# Designing a nanobody against an Mrr-like N-terminal domain

The target is a restriction system protein Mrr-like N-terminal domain-containing protein from Lactobacillaceae.

Target sequence: MSGFAKMTTYKKEEFLEKEILNYLQKIHQPATRTQIAEYLVKNTDSIPNDSLKYVTSKKTGREYVPFMNRLSFAITSLRKAQLIDHPKRGTTVLTKLGQDINPDNEKYIHKLVMKGWAKL

Starting nanobody, numbered sequentially along the chain: QVKLEESGGGSVQAGGSLRLSCAASGHTASRIAMGWFRQVPGKEREGVARIIPRFSYTWYADSVRDRFTISQDNAKNTVYLQMNSLKLEDTAIYYCTLAGMRFDGKLTEERVWGQGTQVTVSS

The predicted pose of the binder on its target:
């Protein structure tokens, strides 16, 4: 079992897409990006406990949290797949499809994400 | 702000080849999906080719399948359209487009279009 830190960028996004769906299906209520991030870091063995630390960008000199960027890409991909929605700013909820999907069906989730991004 | 610049257009005889390039410049977005569209004046813009690298996904319109190839070079922030066996009906203005994420205080979705490059195929 590979740790999250060893995953490629795309594998990190795939992993997070699944884990976000698992979490939202478990809590049956809206969540903020921060709530999702804190839960996943606390409760997912493959994610380092210090994943919410700030680092400094070599390109811009600004501080950011790399995990939050990967999470934001995963959340956006799930919205493109119509598995989640943002009924108000900063809040994520499951759609009907997101409530019904099996998060372990990774091929189907990835197909929906691909389809969502293919609508150029 | 991100800009897309197409190049490589021009005039070519039927049966010939051209390679279009689309370079991204300015504030660099994470490029998730890219594509080419074309438009004959007076008609609707139509999709030609699309690429989504994460999924190794490519798509082509039936009219260009097996003649055109889309590819990308991440190091140069450039997407290409290789056009072989060109036909008179391929004459059009070709536009590249990008769908991605841009950081401006937070990550935001964006869709960007180039200004277009003319391709003219003559007999």
């Amino acid at each position: 079992m590979s740790g999250f830190a060893k995953m490629t960028t795309y594998k990190k996004e795939e992993f997070l897409e699944k884990e976000i769906l698992n979490y939202l299906q478990k809590i049956h209520q809206p969540a903020t990006r921060t709530q999702i991030a804190e839960y996943l870091v606390k409760n997912t063995d493959s994610i380092p406990n210090d994943s919410l630390k700030y680092v400094t960008s070599k390109k811009t000199g600004r501080e950011y949290v790399p995990f939050m960027n990967r999470l934001s890409f995963a959340i956006t991909s799930l919205r493109k797949a119509q598995l989640i929605d943002h009924p108000k700013r900063g809040t994520t909820v499951l759609t009907k499809l997101g409530q019904d999907i099996n998060p372990d069906n990774e091929k189907y989730i990835h197909k929906l994400v691909m389809k969502g991004w293919a609508k150029l | 702000q991100v800009k897309l610049e197409e190049s490589g257009g021009g005039s070519v005889q039927a049966g010939g080849s051209l390679r279009l390039s689309c370079a991204a410049s300015g504030h660099t977005a994470s490029r998730i999906a890219m594509g080419w569209f074309r438009q004959v004046p007076g008609k609707e813009r139509e999709g030609v080719a699309r690429i989504i690298p994460r999924f190794s996904y490519t798509w082509y319109a039936d009219s260009v399948r097996d003649r055109f190839t889309i590819s990308q070079d991440n190091a140069k922030n450039t997407v290409y359209l290789q056009m072989n066996s060109l036909k008179l009906e391929d004459t059009a203005i070709y536009y590249c487009t990008l769908a991605g994420m841009r950081f401006d205080g937070k990550l935001t979705e964006e869709r960007v279009w180039g200004q277009g490059t003319q391709v003219t195929v003559s007999s």

All structures and binding effects here come from computation, not from measurement.

## Gln50, Arg57 and Glu106

Q: What happens when the binder has glutamine in place of Arg50 and arginine in place of Tyr57 in CDR2, plus glutamate in place of Lys106 in CDR3?

A: The design ranks far lower than the starting nanobody, which remains the current lead. Arg50 originally rests against target Leu120, Tyr57 covers target Met114 and Ala118, and Lys106 sits near the similarly charged target Arg89. Putting a charge on the nonpolar patch may be costly, but no reliable pose emerges to show which replacement matters.

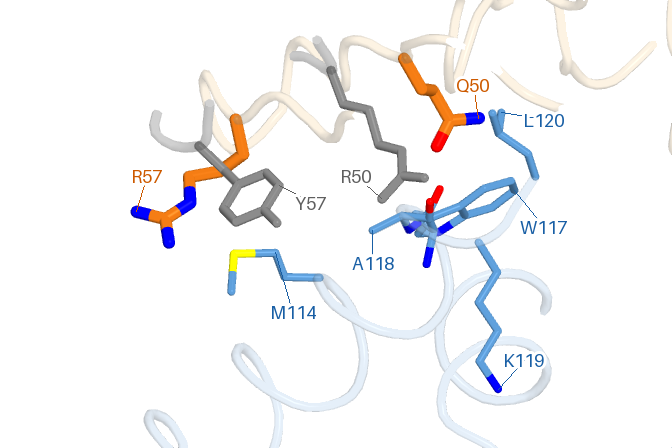
Gln50 and Arg57 near target Met114, Ala118 and Leu120, with old side chains gray, new ones orange and target residues blue. Here and below, any dashes link polar atoms that lie close in one sampled model; a bond that most other predictions lack is treated as absent in the text.

## Phe101

Q: How does phenylalanine in place of Met101 fare in CDR3?

A: Predicted affinity falls, so methionine stays. The ring keeps methionine's contacts with target Phe73 and Thr76 and also reaches Trp117. Aromatic neighbors would seem to suit it, and the contacts do not explain the drop.

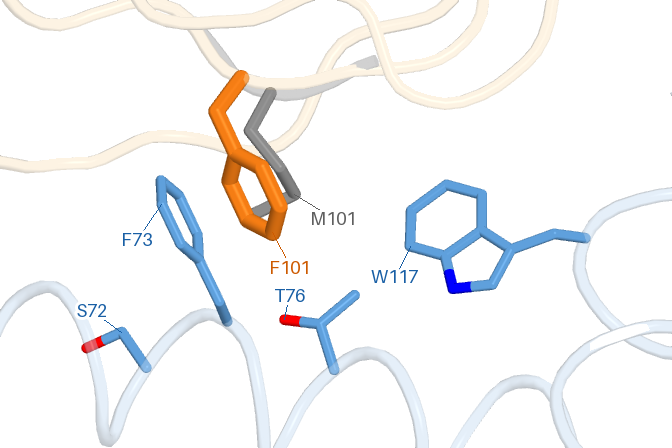
Phenylalanine in place of Met101, beside target Phe73, Thr76 and Trp117.

## Trp111

Q: What about tryptophan in place of Arg111, also in CDR3?

A: This is expected to be a weaker binder and is set aside. Arginine both lies against target Leu120 and hydrogen-bonds to its backbone. Tryptophan keeps the contact without the bond, which suggests that bulk cannot substitute for a well-placed donor.

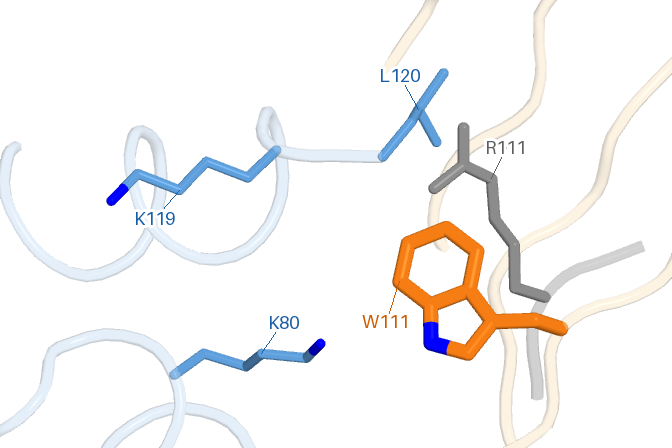
Tryptophan in place of Arg111, near target Lys80, Lys119 and Leu120.

## Tyr55, Ser99, Tyr109 and Tyr111

Q: What follows from tyrosine in place of Phe55 in CDR2, with serine in place of Ala99 and tyrosine in place of both Glu109 and Arg111 in CDR3?

A: The design ranks lower, leaving the current lead unchanged. Tyr55 keeps target Met114 but loses His110 and Val113, while Ser99 meets target Trp117 as alanine does. Tyr109 trades salt bridges with target Arg79 and Lys80 for a hydrogen bond to Lys80 and contact with Trp117. Tyr111 only grazes target Leu120. The lost charge pairing and backbone bond are plausible costs, though neither is isolated here.

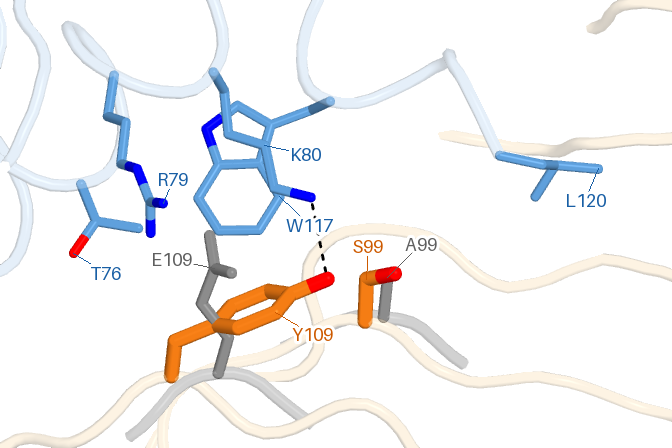
Tyr109 and Ser99 with target Arg79, Lys80 and Trp117.

## Trp35, Tyr54, Ser55 and Tyr109

Q: Suppose the binder takes tryptophan in place of Gly35 (CDR1), tyrosine in place of Arg54 and serine in place of Phe55 (CDR2), and tyrosine in place of Glu109 (CDR3)?

A: Predicted affinity falls sharply, and none is kept. The nanobody docks differently, with Trp35 against target Met114, Trp117 and Ala118, whereas glycine only skims Leu120. Positions 54 and 55 lose steady contact, and Tyr109 merely brushes target Phe73. Losing Arg54's salt bridges to target Glu13 and Glu17, along with those of Glu109, may help unseat the original pose.

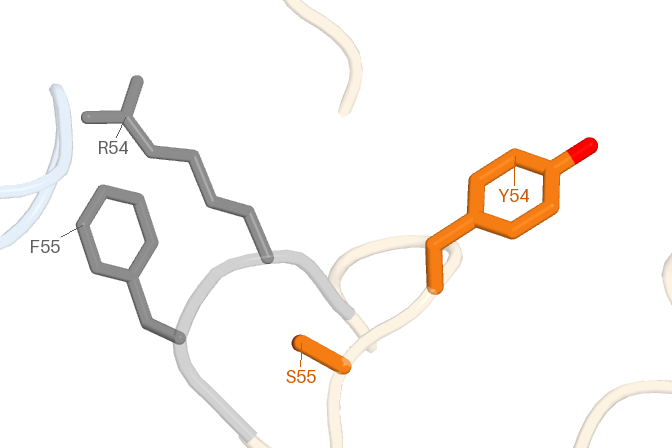
Tyr54 and Ser55, with the old binder laid onto the new pose and no target residue near enough to draw.

## Arg30, Phe101 and Pro106

Q: What comes of arginine in place of Ser30 in CDR1, with phenylalanine in place of Met101 and proline in place of Lys106 in CDR3?

A: The design ranks higher and becomes the current lead. Arg30 keeps serine's contact with target Phe73, reaches Tyr10 and forms a salt bridge with Glu13, although it also approaches the positive Arg70. Phe101 again adds target Trp117. Pro106 makes no lasting contact but removes the positive charge near target Arg89. Since Phe101 alone ranks lower, the gain probably depends on one or both of its companions.

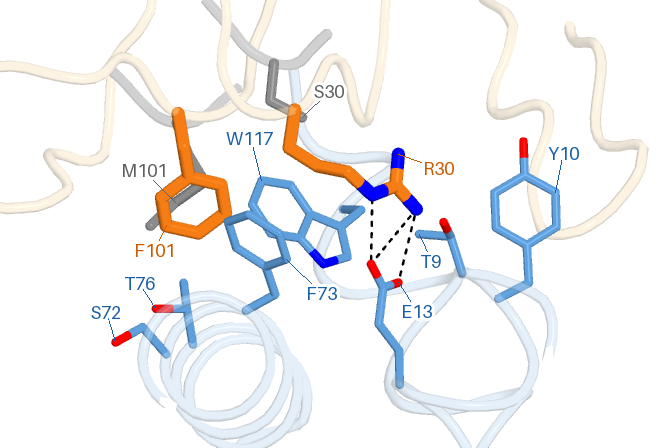
Phe101 and Arg30 among target Tyr10, Glu13, Phe73 and Trp117.

## Met57

Q: How does methionine in place of Tyr57 do in CDR2?

A: A weaker binder is expected, so tyrosine stays. Both side chains touch target Met114 and Ala118, but a flat, rigid ring may cover them better than a flexible chain. Contacts also rearrange elsewhere, with binder Ala99 leaving target Trp117, so the cause is uncertain.

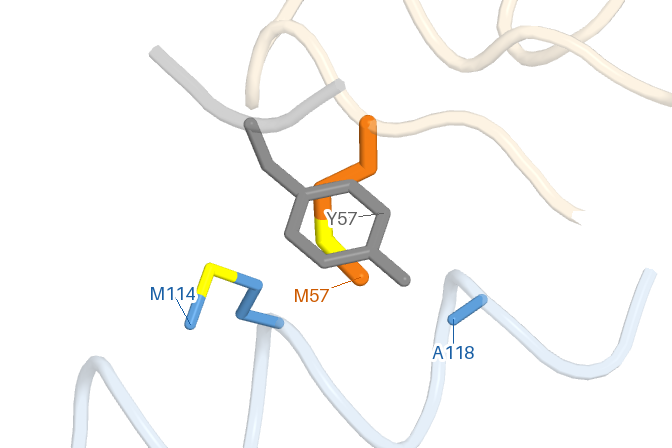
Methionine in place of Tyr57, beside target Met114 and Ala118.

## Thr55

Q: And threonine in place of Phe55, in the same loop?

A: It ranks far lower and is dropped. Phenylalanine spans target His110, Val113 and Met114, while threonine reaches only Met114. The pose shifts, and binder Arg54 loses its salt bridges. A small polar side chain may be unable to brace the loop against this helix.

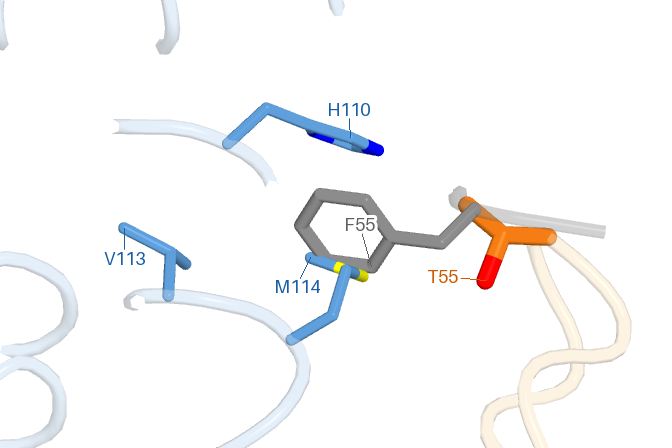
Threonine in place of Phe55, near target His110, Val113 and Met114.

## Tyr32, Val54, Asn101 and Val111

Q: What happens with tyrosine in place of Ile32 (CDR1), valine in place of Arg54 (CDR2), and asparagine in place of Phe101 and valine in place of Arg111 (CDR3)?

A: Predicted affinity falls steeply, and the current lead stands. In that lead, Ile32 and Phe101 meet target Trp117, Arg54 pairs with target glutamates, and Arg111 touches target Leu120. The new design has no trustworthy pose, perhaps because it disturbs nonpolar packing and charge pairing together.

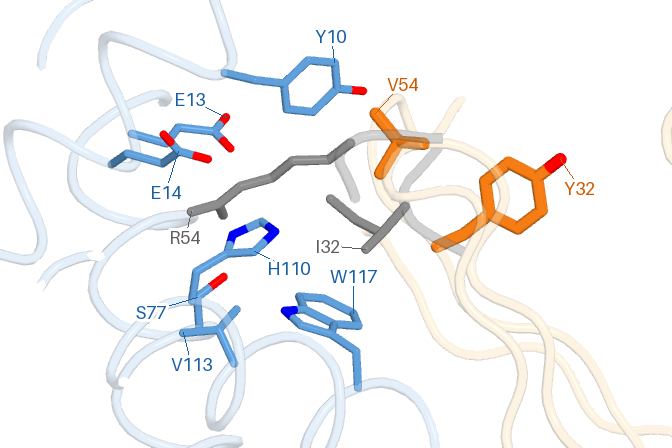
Val54 and Tyr32 with target Tyr10, Glu13, Glu14 and Trp117.

## Tyr55

Q: What does tyrosine in place of Phe55 do as the only replacement?

A: The design is expected to be a stronger binder and takes over as the current lead. Tyrosine keeps target Met114 but gives up His110 and Val113, and binder Arg54 loses its salt bridges. Meanwhile, binder Thr28 hydrogen-bonds to target Lys59, Ile32 meets Phe73, and Ala33 meets Trp117. Threonine suffers similar losses, so the ring may be what allows a favorable reseating of CDR1.

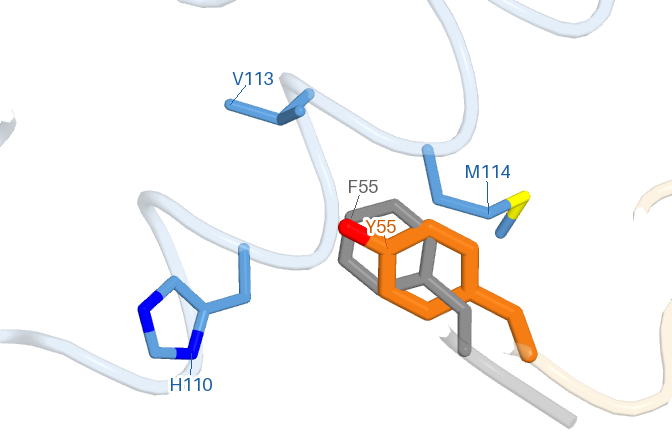
Tyrosine in place of Phe55, near target His110, Val113 and Met114.

## Tyr52

Q: How does CDR2 respond to tyrosine in place of Ile52?

A: The design ranks much lower, and isoleucine stays. Tyrosine hydrogen-bonds to the backbone of target Ala118 and Leu120 but loses isoleucine's contacts with Met114 and Trp117. The pose shifts, taking binder Ala33 away from target Trp117 and Leu120. The ring is probably too large for this nonpolar spot.

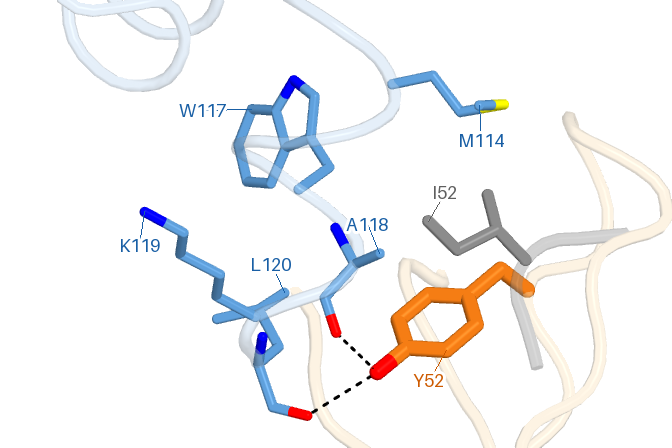
Tyrosine in place of Ile52, beside target Met114, Trp117, Ala118 and Leu120.

## Leu55

Q: What about leucine in place of Tyr55 in CDR2?

A: Predicted affinity falls a long way, so tyrosine remains. Tyrosine leans on target Met114, whereas the leucine design yields no dependable pose. Taken with threonine, this suggests that the position needs an aromatic ring and that hydrophobicity alone is insufficient.

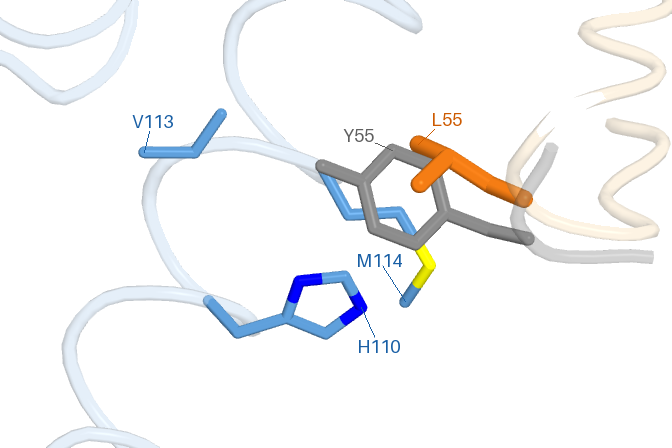
Leucine in place of Tyr55, near target His110, Val113 and Met114.

## Gly29, Val32, Leu52 and Tyr103

Q: What results from glycine in place of Ala29 and valine in place of Ile32 (CDR1), leucine in place of Ile52 (CDR2), and tyrosine in place of Phe103 (CDR3)?

A: Predicted affinity rises, making this the current lead. Position 29 still has no steady contact. Val32 retains target Phe73 and Trp117, and Leu52 retains Met114, Trp117 and Ala118. The ring at 103 moves from target Tyr64 to Lys59 and gains a hydrogen bond to Ser57, while binder Arg54 regains its salt bridge to target Glu13. A finer aliphatic fit and the added hydroxyl could each help, but their effects cannot be separated.

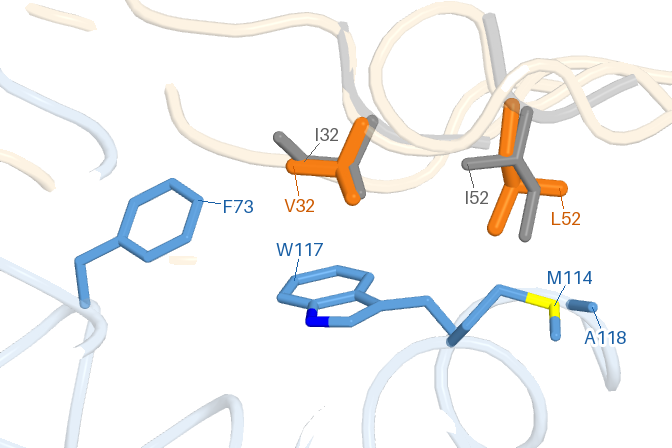
Leu52 and Val32 against target Phe73, Met114, Trp117 and Ala118.

## Tyr107

Q: How does tyrosine in place of Leu107 fare in CDR3?

A: It ranks lower and is not kept. Leucine touches target Asn69 and forms a backbone hydrogen bond with it. Tyrosine also bonds to Asn69 and extends to target Arg33, Met68 and Ser72. However, binder Phe101 leaves target Trp117, Leu52 leaves Met114, and Tyr103 loses Ser57. Gains at the edge seem to come at the center's expense.

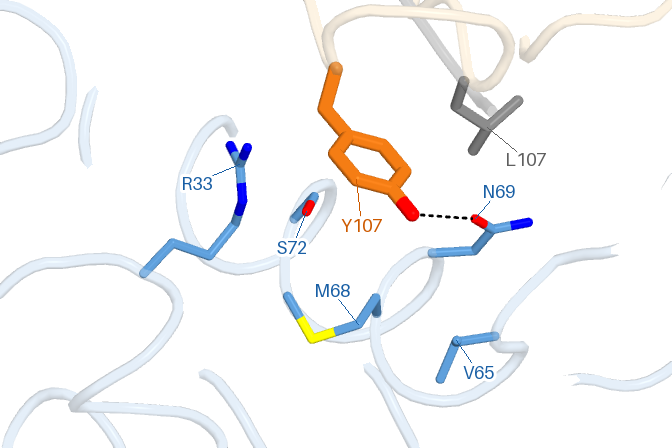
Tyr107 near target Arg33, Met68, Asn69 and Ser72, with the old binder laid onto the new pose.

## Asp30, Glu35 and Leu111

Q: What happens with aspartate in place of Arg30 and glutamate in place of Gly35 in CDR1, plus leucine in place of Arg111 in CDR3?

A: A much weaker binder is expected, and the current lead holds. Asp30 pairs with target Arg70 but gives up Tyr10 and Glu13. Glu35, like glycine, hardly reaches target Leu120. Leu111 loses the hydrogen bond to that residue's backbone, and binder Phe37 and Thr97 lose touch with it too. The loosened hold on Leu120 may be part of the cost.

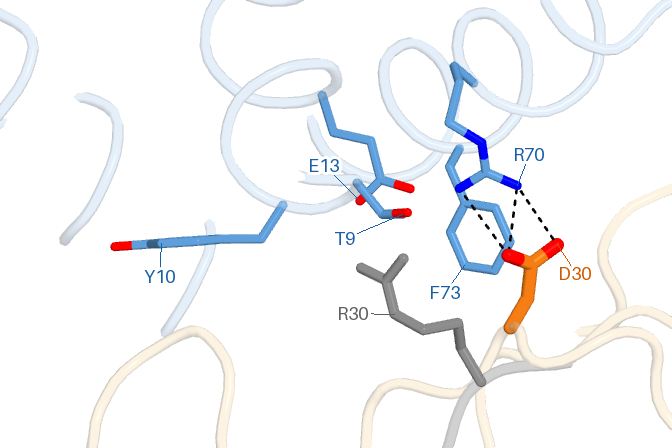
Aspartate in place of Arg30, among target Tyr10, Glu13, Arg70 and Phe73.

## The resulting design

The best design overall carries Gly29, Arg30, Val32, Leu52, Tyr55, Phe101, Tyr103 and Pro106. It ranks far higher than the start, and its interface is predicted with confidence.

Final sequence: QVKLEESGGGSVQAGGSLRLSCAASGHTGRRVAMGWFRQVPGKEREGVARILPRYSYTWYADSVRDRFTISQDNAKNTVYLQMNSLKLEDTAIYYCTLAGFRYDGPLTEERVWGQGTQVTVSS

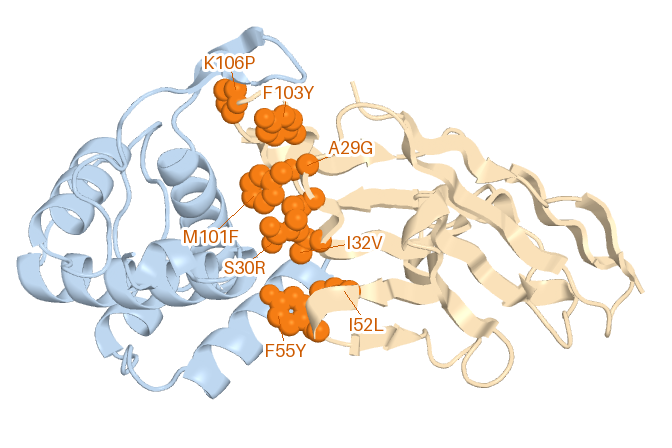
The final complex, with the target pale blue, the binder pale orange and side chains that differ from the start as orange spheres.

## What this target wants

The predictions favor nonpolar cover for target Phe73, Met114, Trp117 and Ala118. The binder supplies it with modest aliphatic side chains at 32 and 52 and aromatic rings at 55 and 57, with tyrosine preferred at 55. Phe101 joins this patch, though it features in a gain only alongside Arg30 and Pro106.

Around the patch, the favored design matches charges: binder Arg30 and Arg54 face target Glu13, and Glu109 faces target Arg79 and Lys80. These choices are tested only in combinations. Binder Ala33, Phe37, Arg50 and Thr97 surround target Leu120, while Arg111 hydrogen-bonds to its backbone. Binder residues 103 to 107 add hydrogen bonds to target Ser57, Thr60 and Asn69.

The predictions disfavor tyrosine at binder positions 52 and 107, losing the ring at 55 or 57, and giving up Arg111. Extra contacts at one position can still lower predicted affinity, especially when the hold on target Trp117 or Leu120 loosens.